Mutations in a minibinder designed against ferritin

The target is ferritin from Thermotogae.

Target sequence: MISKRLVDAINDQIKAEFESASLYLSMAIWSARNSFFGAENFFIKQAEEEKEHAMKFVKYLLEVDAQPIMPELSKPYSDFSSLQDVFKRGLEHEKLVTSRINDLVKLSDEDEDYATNDFLQWYVTEQVEEEKSFRDIVRRLEIVKESAAGILRIDDNLAQR

Starting binder sequence: MTLLERLKRYLEAFFKDDDIFEKFKKEMKKNGIDPDDDDEVISFYFEFLKEQQQKLIADGINS

This is the structural model for those sequences.
Amino acid sequence: MISKRLVDAINDQIKAEFESASLYLSMAIWSARNSFFGAENFFIKQAEEEKEHAMKFVKYLLEVDAQPIMPELSKPYSDFSSLQDVFKRGLEHEKLVTSRINDLVKLSDEDEDYATNDFLQWYVTEQVEEEKSFRDIVRRLEIVKESAAGILRIDDNLAQR
Amino acid sequence: MTLLERLKRYLEAFFKDDDIFEKFKKEMKKNGIDPDDDDEVISFYFEFLKEQQQKLIADGINS
């Protein structure tokens, strides 16, 4: 039987995943308004994935006879200063999500909840890939610095996602 | 591409629902949102997004 505290923590995570989706949609809007149409596409797809991450948690709670809760969602951050700022904030965001997933794993381990621990491993692996994706983009943006041609080349590559 | 055309694309990709943009436009009109005021449209978009995300949870419970 899944513990109440683990259900509560997973519901907090469902909220966090939906807020991630909103953040990435905010980044898509900003990218489009600044003519970074590759980043726009990248963030549209990233947002959809975050929605799927949230719904995977919802379905898990239902499978273990627990109640998903309607989250109170906050408005996303929107005052980005550059494409570099967008991706640095995205990387820091993914690091926070990683720490949240690790905390859930730790809680499931303390509860000796092997089913939930096993379920969470999918997210552990996903976060390695999420951080790598953002880290690689941040590093490429650091290489080109303020070169308009360099930034636009990276943006063209982002469109391929 | 206009802001509304972009938001159509975002909503349809996110929810995989061909009718979602018509619902968004209907709700904008109902709430007096000026479709030519980008800041007003974007602010309302996130309110609409919040409501639709909450419906995804409700629909998951019923499925």

All structures and binding outcomes described here are computational predictions, and none comes from an experiment.

The first candidate mutates Ala13 to Val in the binder's first helix, where alanine only grazes the target's Ile44 and Glu48. This mutation likely leaves complex formation unaffected, and the starting design remains the incumbent. Valine is just as loosely engaged, which suggests that the added bulk finds little to grip. Binder Gln53 loses a hydrogen bond to the backbone of target Phe18 without evident cost.

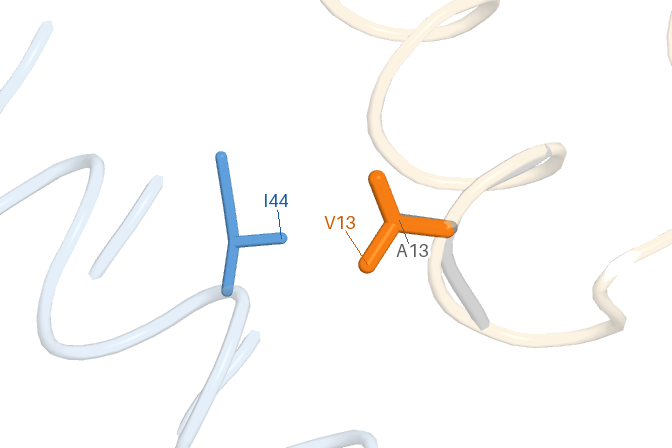
Binder Ala13 to Val beside target Ile44, with the old side chain in gray, the new one in orange and target residues in blue. The close-ups each come from a single predicted structure, whose polar contacts are dashed; the text counts only contacts that most of the models share.

The next candidate changes Tyr10 to Asn in the same helix. The tyrosine lies against the target's Ala28, Ile29, Glu40 and Ile44 and hydrogen-bonds to Glu40. The variant is thought to leave the binder far less able to bind. Asparagine retains only Ile44, while binder Arg6 and Leu49 lose target Ala32 and Ser22, respectively. A short amide probably cannot both cover this largely nonpolar patch and reach the glutamate.

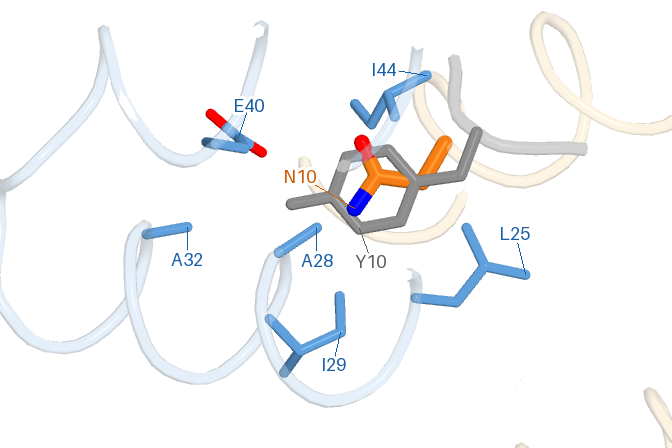
Binder Tyr10 to Asn, with target Leu25, Ala28, Ile29, Ala32, Glu40 and Ile44.

In the binder's third helix, Phe46 is mutated to Val. Its ring contacts the target's Ser22, Leu25, Ser26, Ile29 and Pro76. With this mutation, the complex is expected to be much less stable. Valine merely brushes Pro76, and binder Leu49 loses target Ser22. Since both side chains are hydrophobic, the likely deficit is the size and reach of the ring.

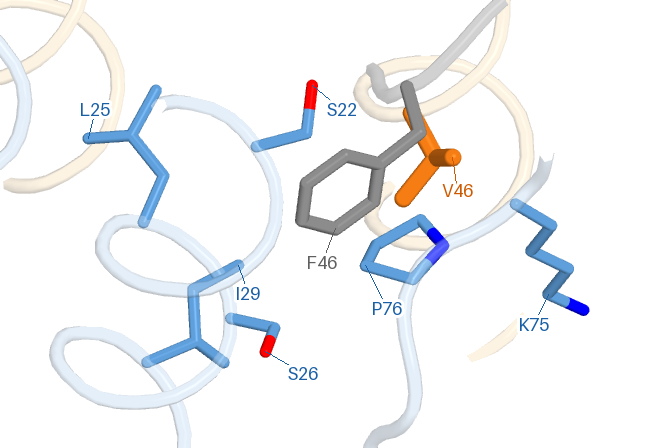
Binder Phe46 to Val, with target Ser22, Leu25, Ser26, Ile29, Lys75 and Pro76.

Another candidate takes Tyr10 to Glu, replacing the ring that rests on target Ala28, Ile29 and Ile44 and bonds to Glu40. The prediction places it far below the incumbent. No reliable binding arrangement emerges, so its contacts cannot be described. Plausibly, a carboxylate is a poor match for a nonpolar surface and is also repelled by target Glu40.

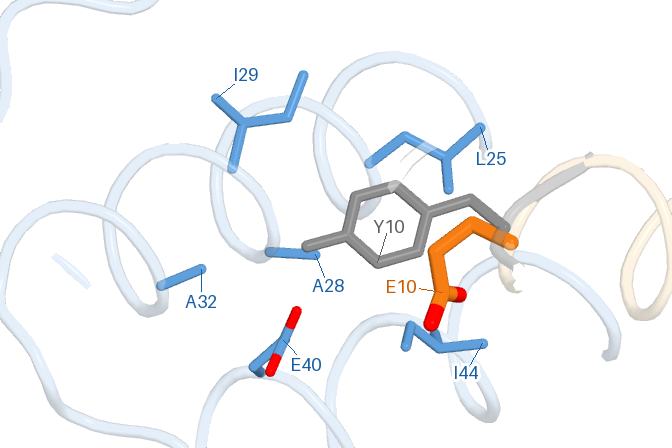
Binder Tyr10 to Glu, with the variant laid onto the earlier design's pose near target Leu25, Ala28, Ile29, Ala32, Glu40 and Ile44.

Leu56 to Gln alters a third-helix residue that leans on the target's Lys51. Modelled in complex, this variant is seemingly a weaker binder. Glutamine makes only glancing contact with target Lys51 and Met55, and binder Gln53 loses its bond to the backbone of target Phe18. Much of a lysine side chain is hydrocarbon, which leucine probably covers better than a polar amide does.

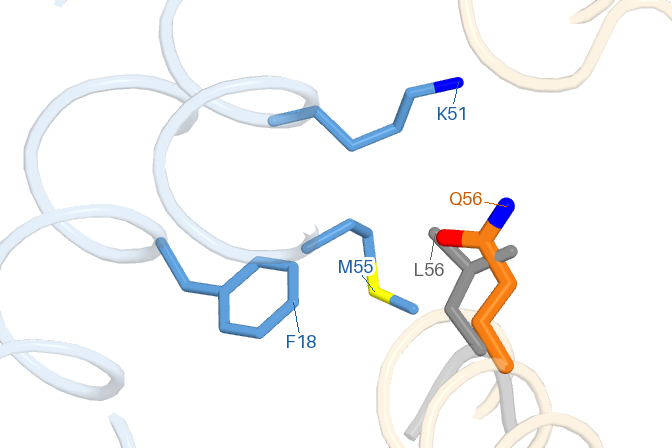
Binder Leu56 to Gln, with target Phe18, Lys51 and Met55.

Leu49 to Glu, in the same helix, replaces a side chain that sits against the target's Ser22 and Leu25. Compared with the incumbent, the variant ranks lower for predicted binding. Glutamate keeps Leu25 but not Ser22. Binder Leu7 also loses target Ile29, and binder Gln53 loses its hydrogen bond. The likely cost is that of placing a charge against a nonpolar surface without a compensating partner.

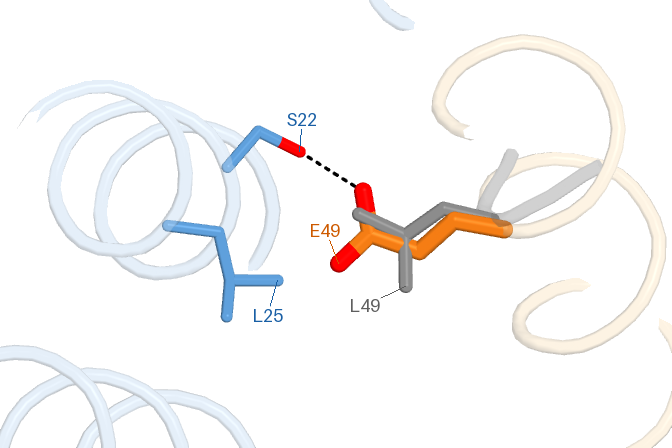
Binder Leu49 to Glu, with target Ser22 and Leu25.

Tyr45 to Phe removes the hydroxyl from a third-helix ring that touches the target's Ile29. This mutation likely favors complex formation, and the variant becomes the incumbent. Phenylalanine keeps Ile29 and adds target Leu25. The hydroxyl has no apparent bonding partner on the target, so removing it may let the ring settle more fully against these aliphatic side chains.

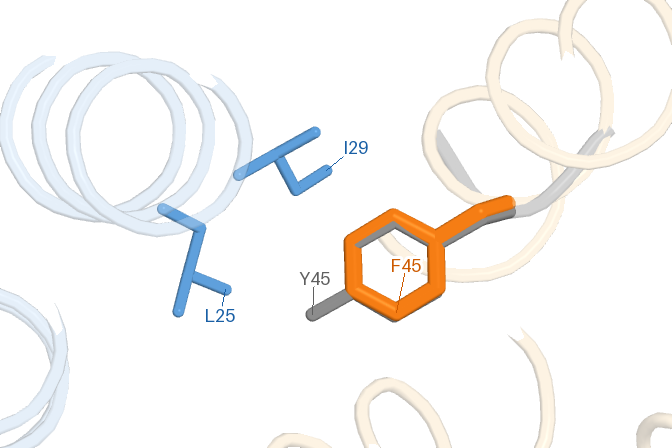
Binder Tyr45 to Phe, with target Leu25 and Ile29.

Tyr10 to Glu is now tested alongside Phe45, with the tyrosine still contacting target Ala28, Ile29, Glu40 and Ile44 beforehand. The binder is thought to be left far less able to bind. Glu10 is modelled against target Arg139 and Ile143, outside the original patch. Binder Phe45 and Phe46 both lose target Leu25, and binder Lys16 loses its salt bridge to target Glu48. Phe45 apparently cannot make up for an acid replacing the ring at position 10.

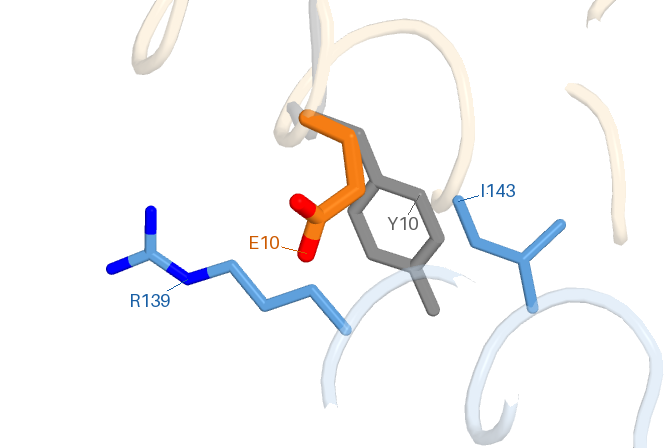
Binder Tyr10 to Glu, with the old binder laid onto the new pose near target Arg139 and Ile143.

The next candidate combines Arg6 to Gln in the first helix with Asp39 to Trp in the third. Arg6 lies on the target's Ala32 and Phe37 and forms a salt bridge with Glu40, while Asp39 pairs with target Arg33. With both mutations, the complex is expected to be much less stable. The binder shifts: Gln6 meets target Glu72 and bonds to the Leu73 backbone, and Trp39 lands on target Phe18, Val58, Pro68, Ile69 and Met70. Binder Gln54 and Ile57 lose their contacts with target Pro71. The original charge pairs may help position the binder, although the effects of these mutations cannot be separated.

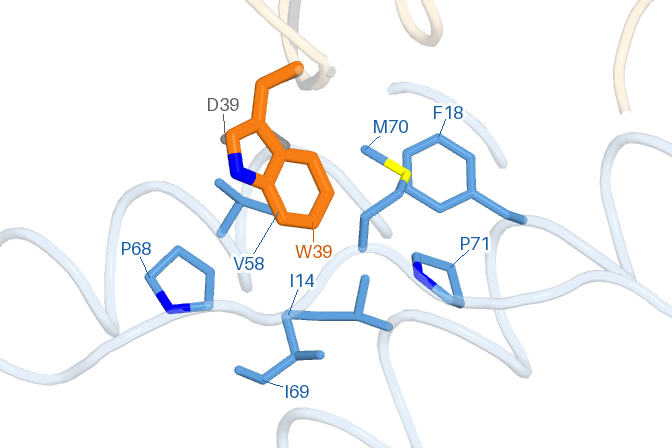
Binder Asp39 to Trp, with the old binder laid onto the new pose near target Ile14, Phe18, Val58 and Pro68 through Pro71.

Ala13 to Val is tried on the Phe45 incumbent, where alanine again lies at the fringe of target Ile44 and Glu48. The prediction places it about level with the incumbent, which is retained. Valine now rests on Ile44, and binder Lys16 gains a salt bridge to target Glu52. These additions bring no clear benefit, suggesting that position 13 accepts either small side chain.

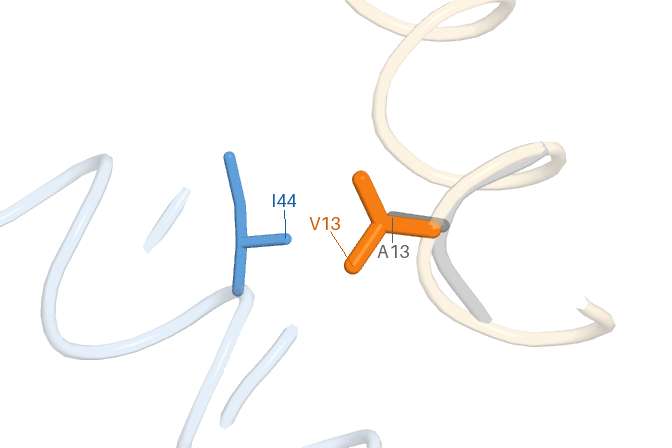
Binder Ala13 to Val in the Phe45 background, beside target Ile44.

Gln54 to Ile and Ala58 to Leu are introduced together in the third helix. Both original residues touch the target's Met70, and Gln54 also hydrogen-bonds to the backbone of target Pro71. In the modelled complex this variant is seemingly a stronger binder, and it becomes the incumbent. Both new side chains lie on Met70, and the hydrogen bond is gone. More hydrophobic coverage of the methionine may outweigh the lost bond, but neither mutation can be credited alone.

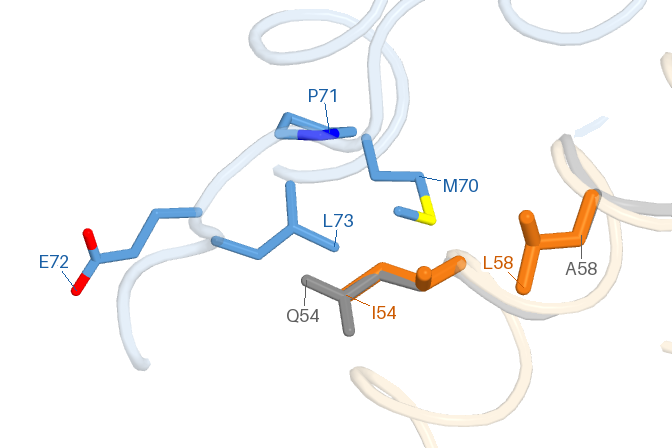
Binder Gln54 to Ile and Ala58 to Leu, with target Met70, Pro71, Glu72 and Leu73.

Gln53 to Arg changes a neighboring residue that contacts the target's Phe18 and Leu73 and bonds to the Phe18 backbone. Against the incumbent, the variant ranks far lower for predicted binding. Arginine preserves these interactions and adds a hydrogen bond to target Ser22. However, binder Leu7, Leu49 and Lys50 lose target Ile29, Ser22 and Leu73, respectively. The local contacts do not explain the decline, though the longer, charged side chain may disturb how the helices sit.

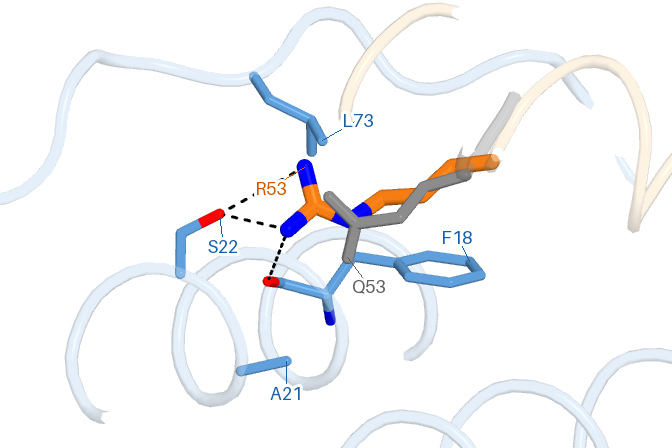
Binder Gln53 to Arg, with target Phe18, Ala21, Ser22 and Leu73.

Another candidate pairs Tyr10 to Trp with Lys50 to Tyr. Tyr10 occupies its patch around target Ile29, Glu40 and Ile44, and Lys50, in the third helix, touches target Leu73. The combination likely disfavors complex formation strongly. Trp10 keeps the tyrosine's contacts and adds target Ala32, while Tyr50 meets target Glu72 and Leu73 and bonds to the Pro71 backbone. Elsewhere, binder Leu7 loses target Ile29, Leu49 loses target Ser22, and Gln53 loses its hydrogen bond. The extra bulk may compromise the overall fit, but either mutation could be responsible.

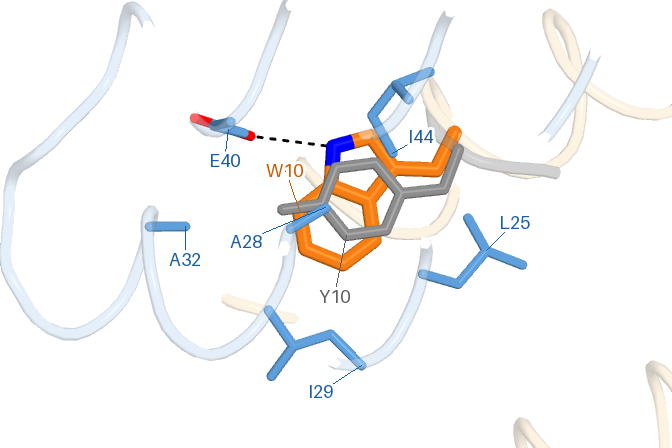
Binder Tyr10 to Trp, with target Leu25, Ala28, Ile29, Ala32, Glu40 and Ile44.

Arg9 to Tyr replaces a first-helix residue that, in the incumbent, forms a salt bridge with target Glu40, bonds to Asn41 and rests on Ile44. The variant is thought to be about as able to bind, and the incumbent stands. Tyrosine keeps only Ile44. The polar interactions appear dispensable, perhaps because binder Arg6 and Tyr10 also engage Glu40.

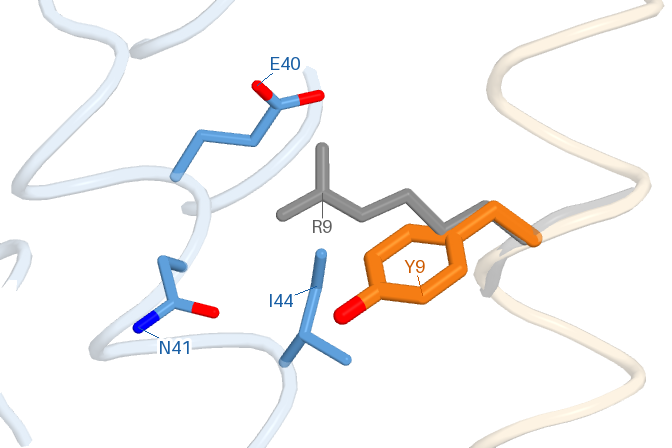
Binder Arg9 to Tyr, with target Glu40, Asn41 and Ile44.

Glu47 to Asn and Leu58 to Met are combined in the third helix. Glu47 scarcely reaches the target's Lys75, and Leu58 lies on target Met70. The complex is expected to be about as stable as before, so neither mutation is carried forward. Asn47 has no persistent target contact, while Met58 stays on Met70. This is consistent with position 47 being peripheral and with one flexible hydrophobic residue standing in for another at position 58.

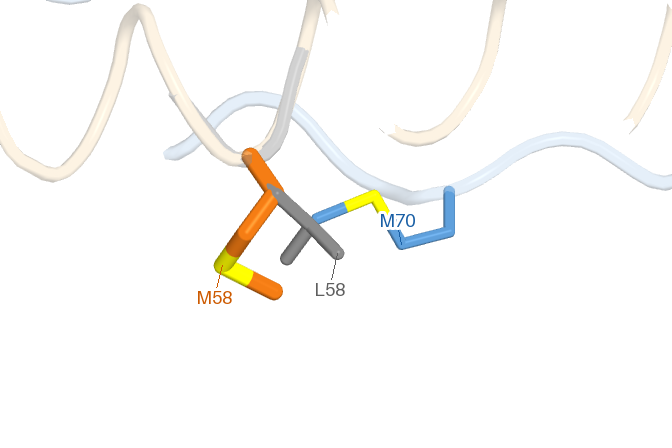
Binder Leu58 to Met, beside target Met70.

Arg9 to Lys retains the positive charge of the residue that contacts target Glu40, Asn41 and Ile44. The prediction places it roughly level with the incumbent, which is kept. Lysine maintains the salt bridge but loses Asn41 and Ile44, and binder Tyr10 gains a hydrogen bond to the backbone of target Ala28. Together with the tyrosine variant, this suggests that no single interaction of Arg9 is essential.

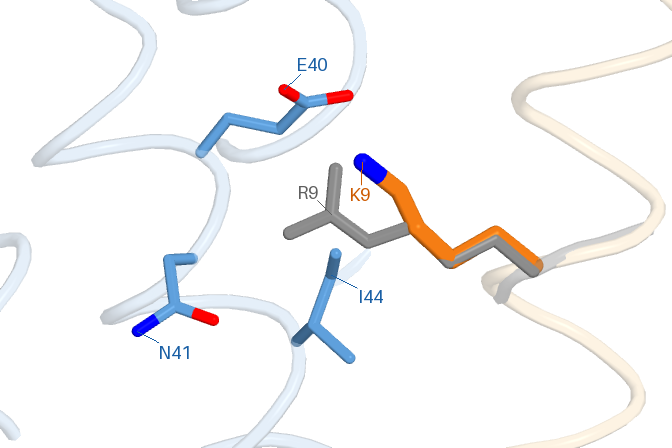
Binder Arg9 to Lys, with target Glu40, Asn41 and Ile44.

The best design overall carries Tyr45 to Phe, Gln54 to Ile and Ala58 to Leu. Its predicted binding is far better than that of the starting design, and its interface is modelled with confidence.

Final binder sequence: MTLLERLKRYLEAFFKDDDIFEKFKKEMKKNGIDPDDDDEVISFFFEFLKEQQIKLILDGINS

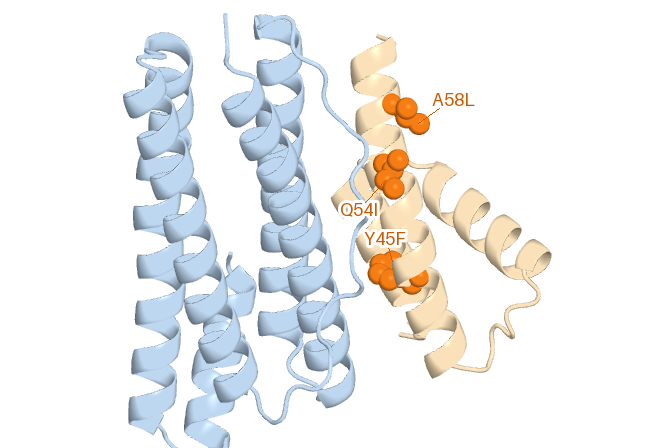
The whole final complex, with the target in pale blue, the binder in pale orange and side chains that differ from the start as orange spheres.

For this target, the predictions favor nonpolar coverage of the helical surface around Leu25 and Ile29, with tyrosine at binder position 10, phenylalanine at 45 and 46, and leucine at 49. They also favor Leu56 against target Lys51, and Ile54 together with leucine or methionine at 58 against the target's Met70 loop. Binder Phe14 and Ile57 make broad contacts as well, but are untested. Glutamine is preferred to arginine at 53, and the pairings of binder Arg6 with target Glu40 and binder Asp39 with target Arg33 appear worth keeping, though they are tested only jointly. Positions 9, 13 and 47 tolerate the substitutions tried. The predictions disfavor shrinking the rings at 10 or 46, placing acids at 10 or 49, making 56 polar, and enlarging 10 and 50 together. Added local contacts do not by themselves improve predicted binding, particularly when packing elsewhere is lost.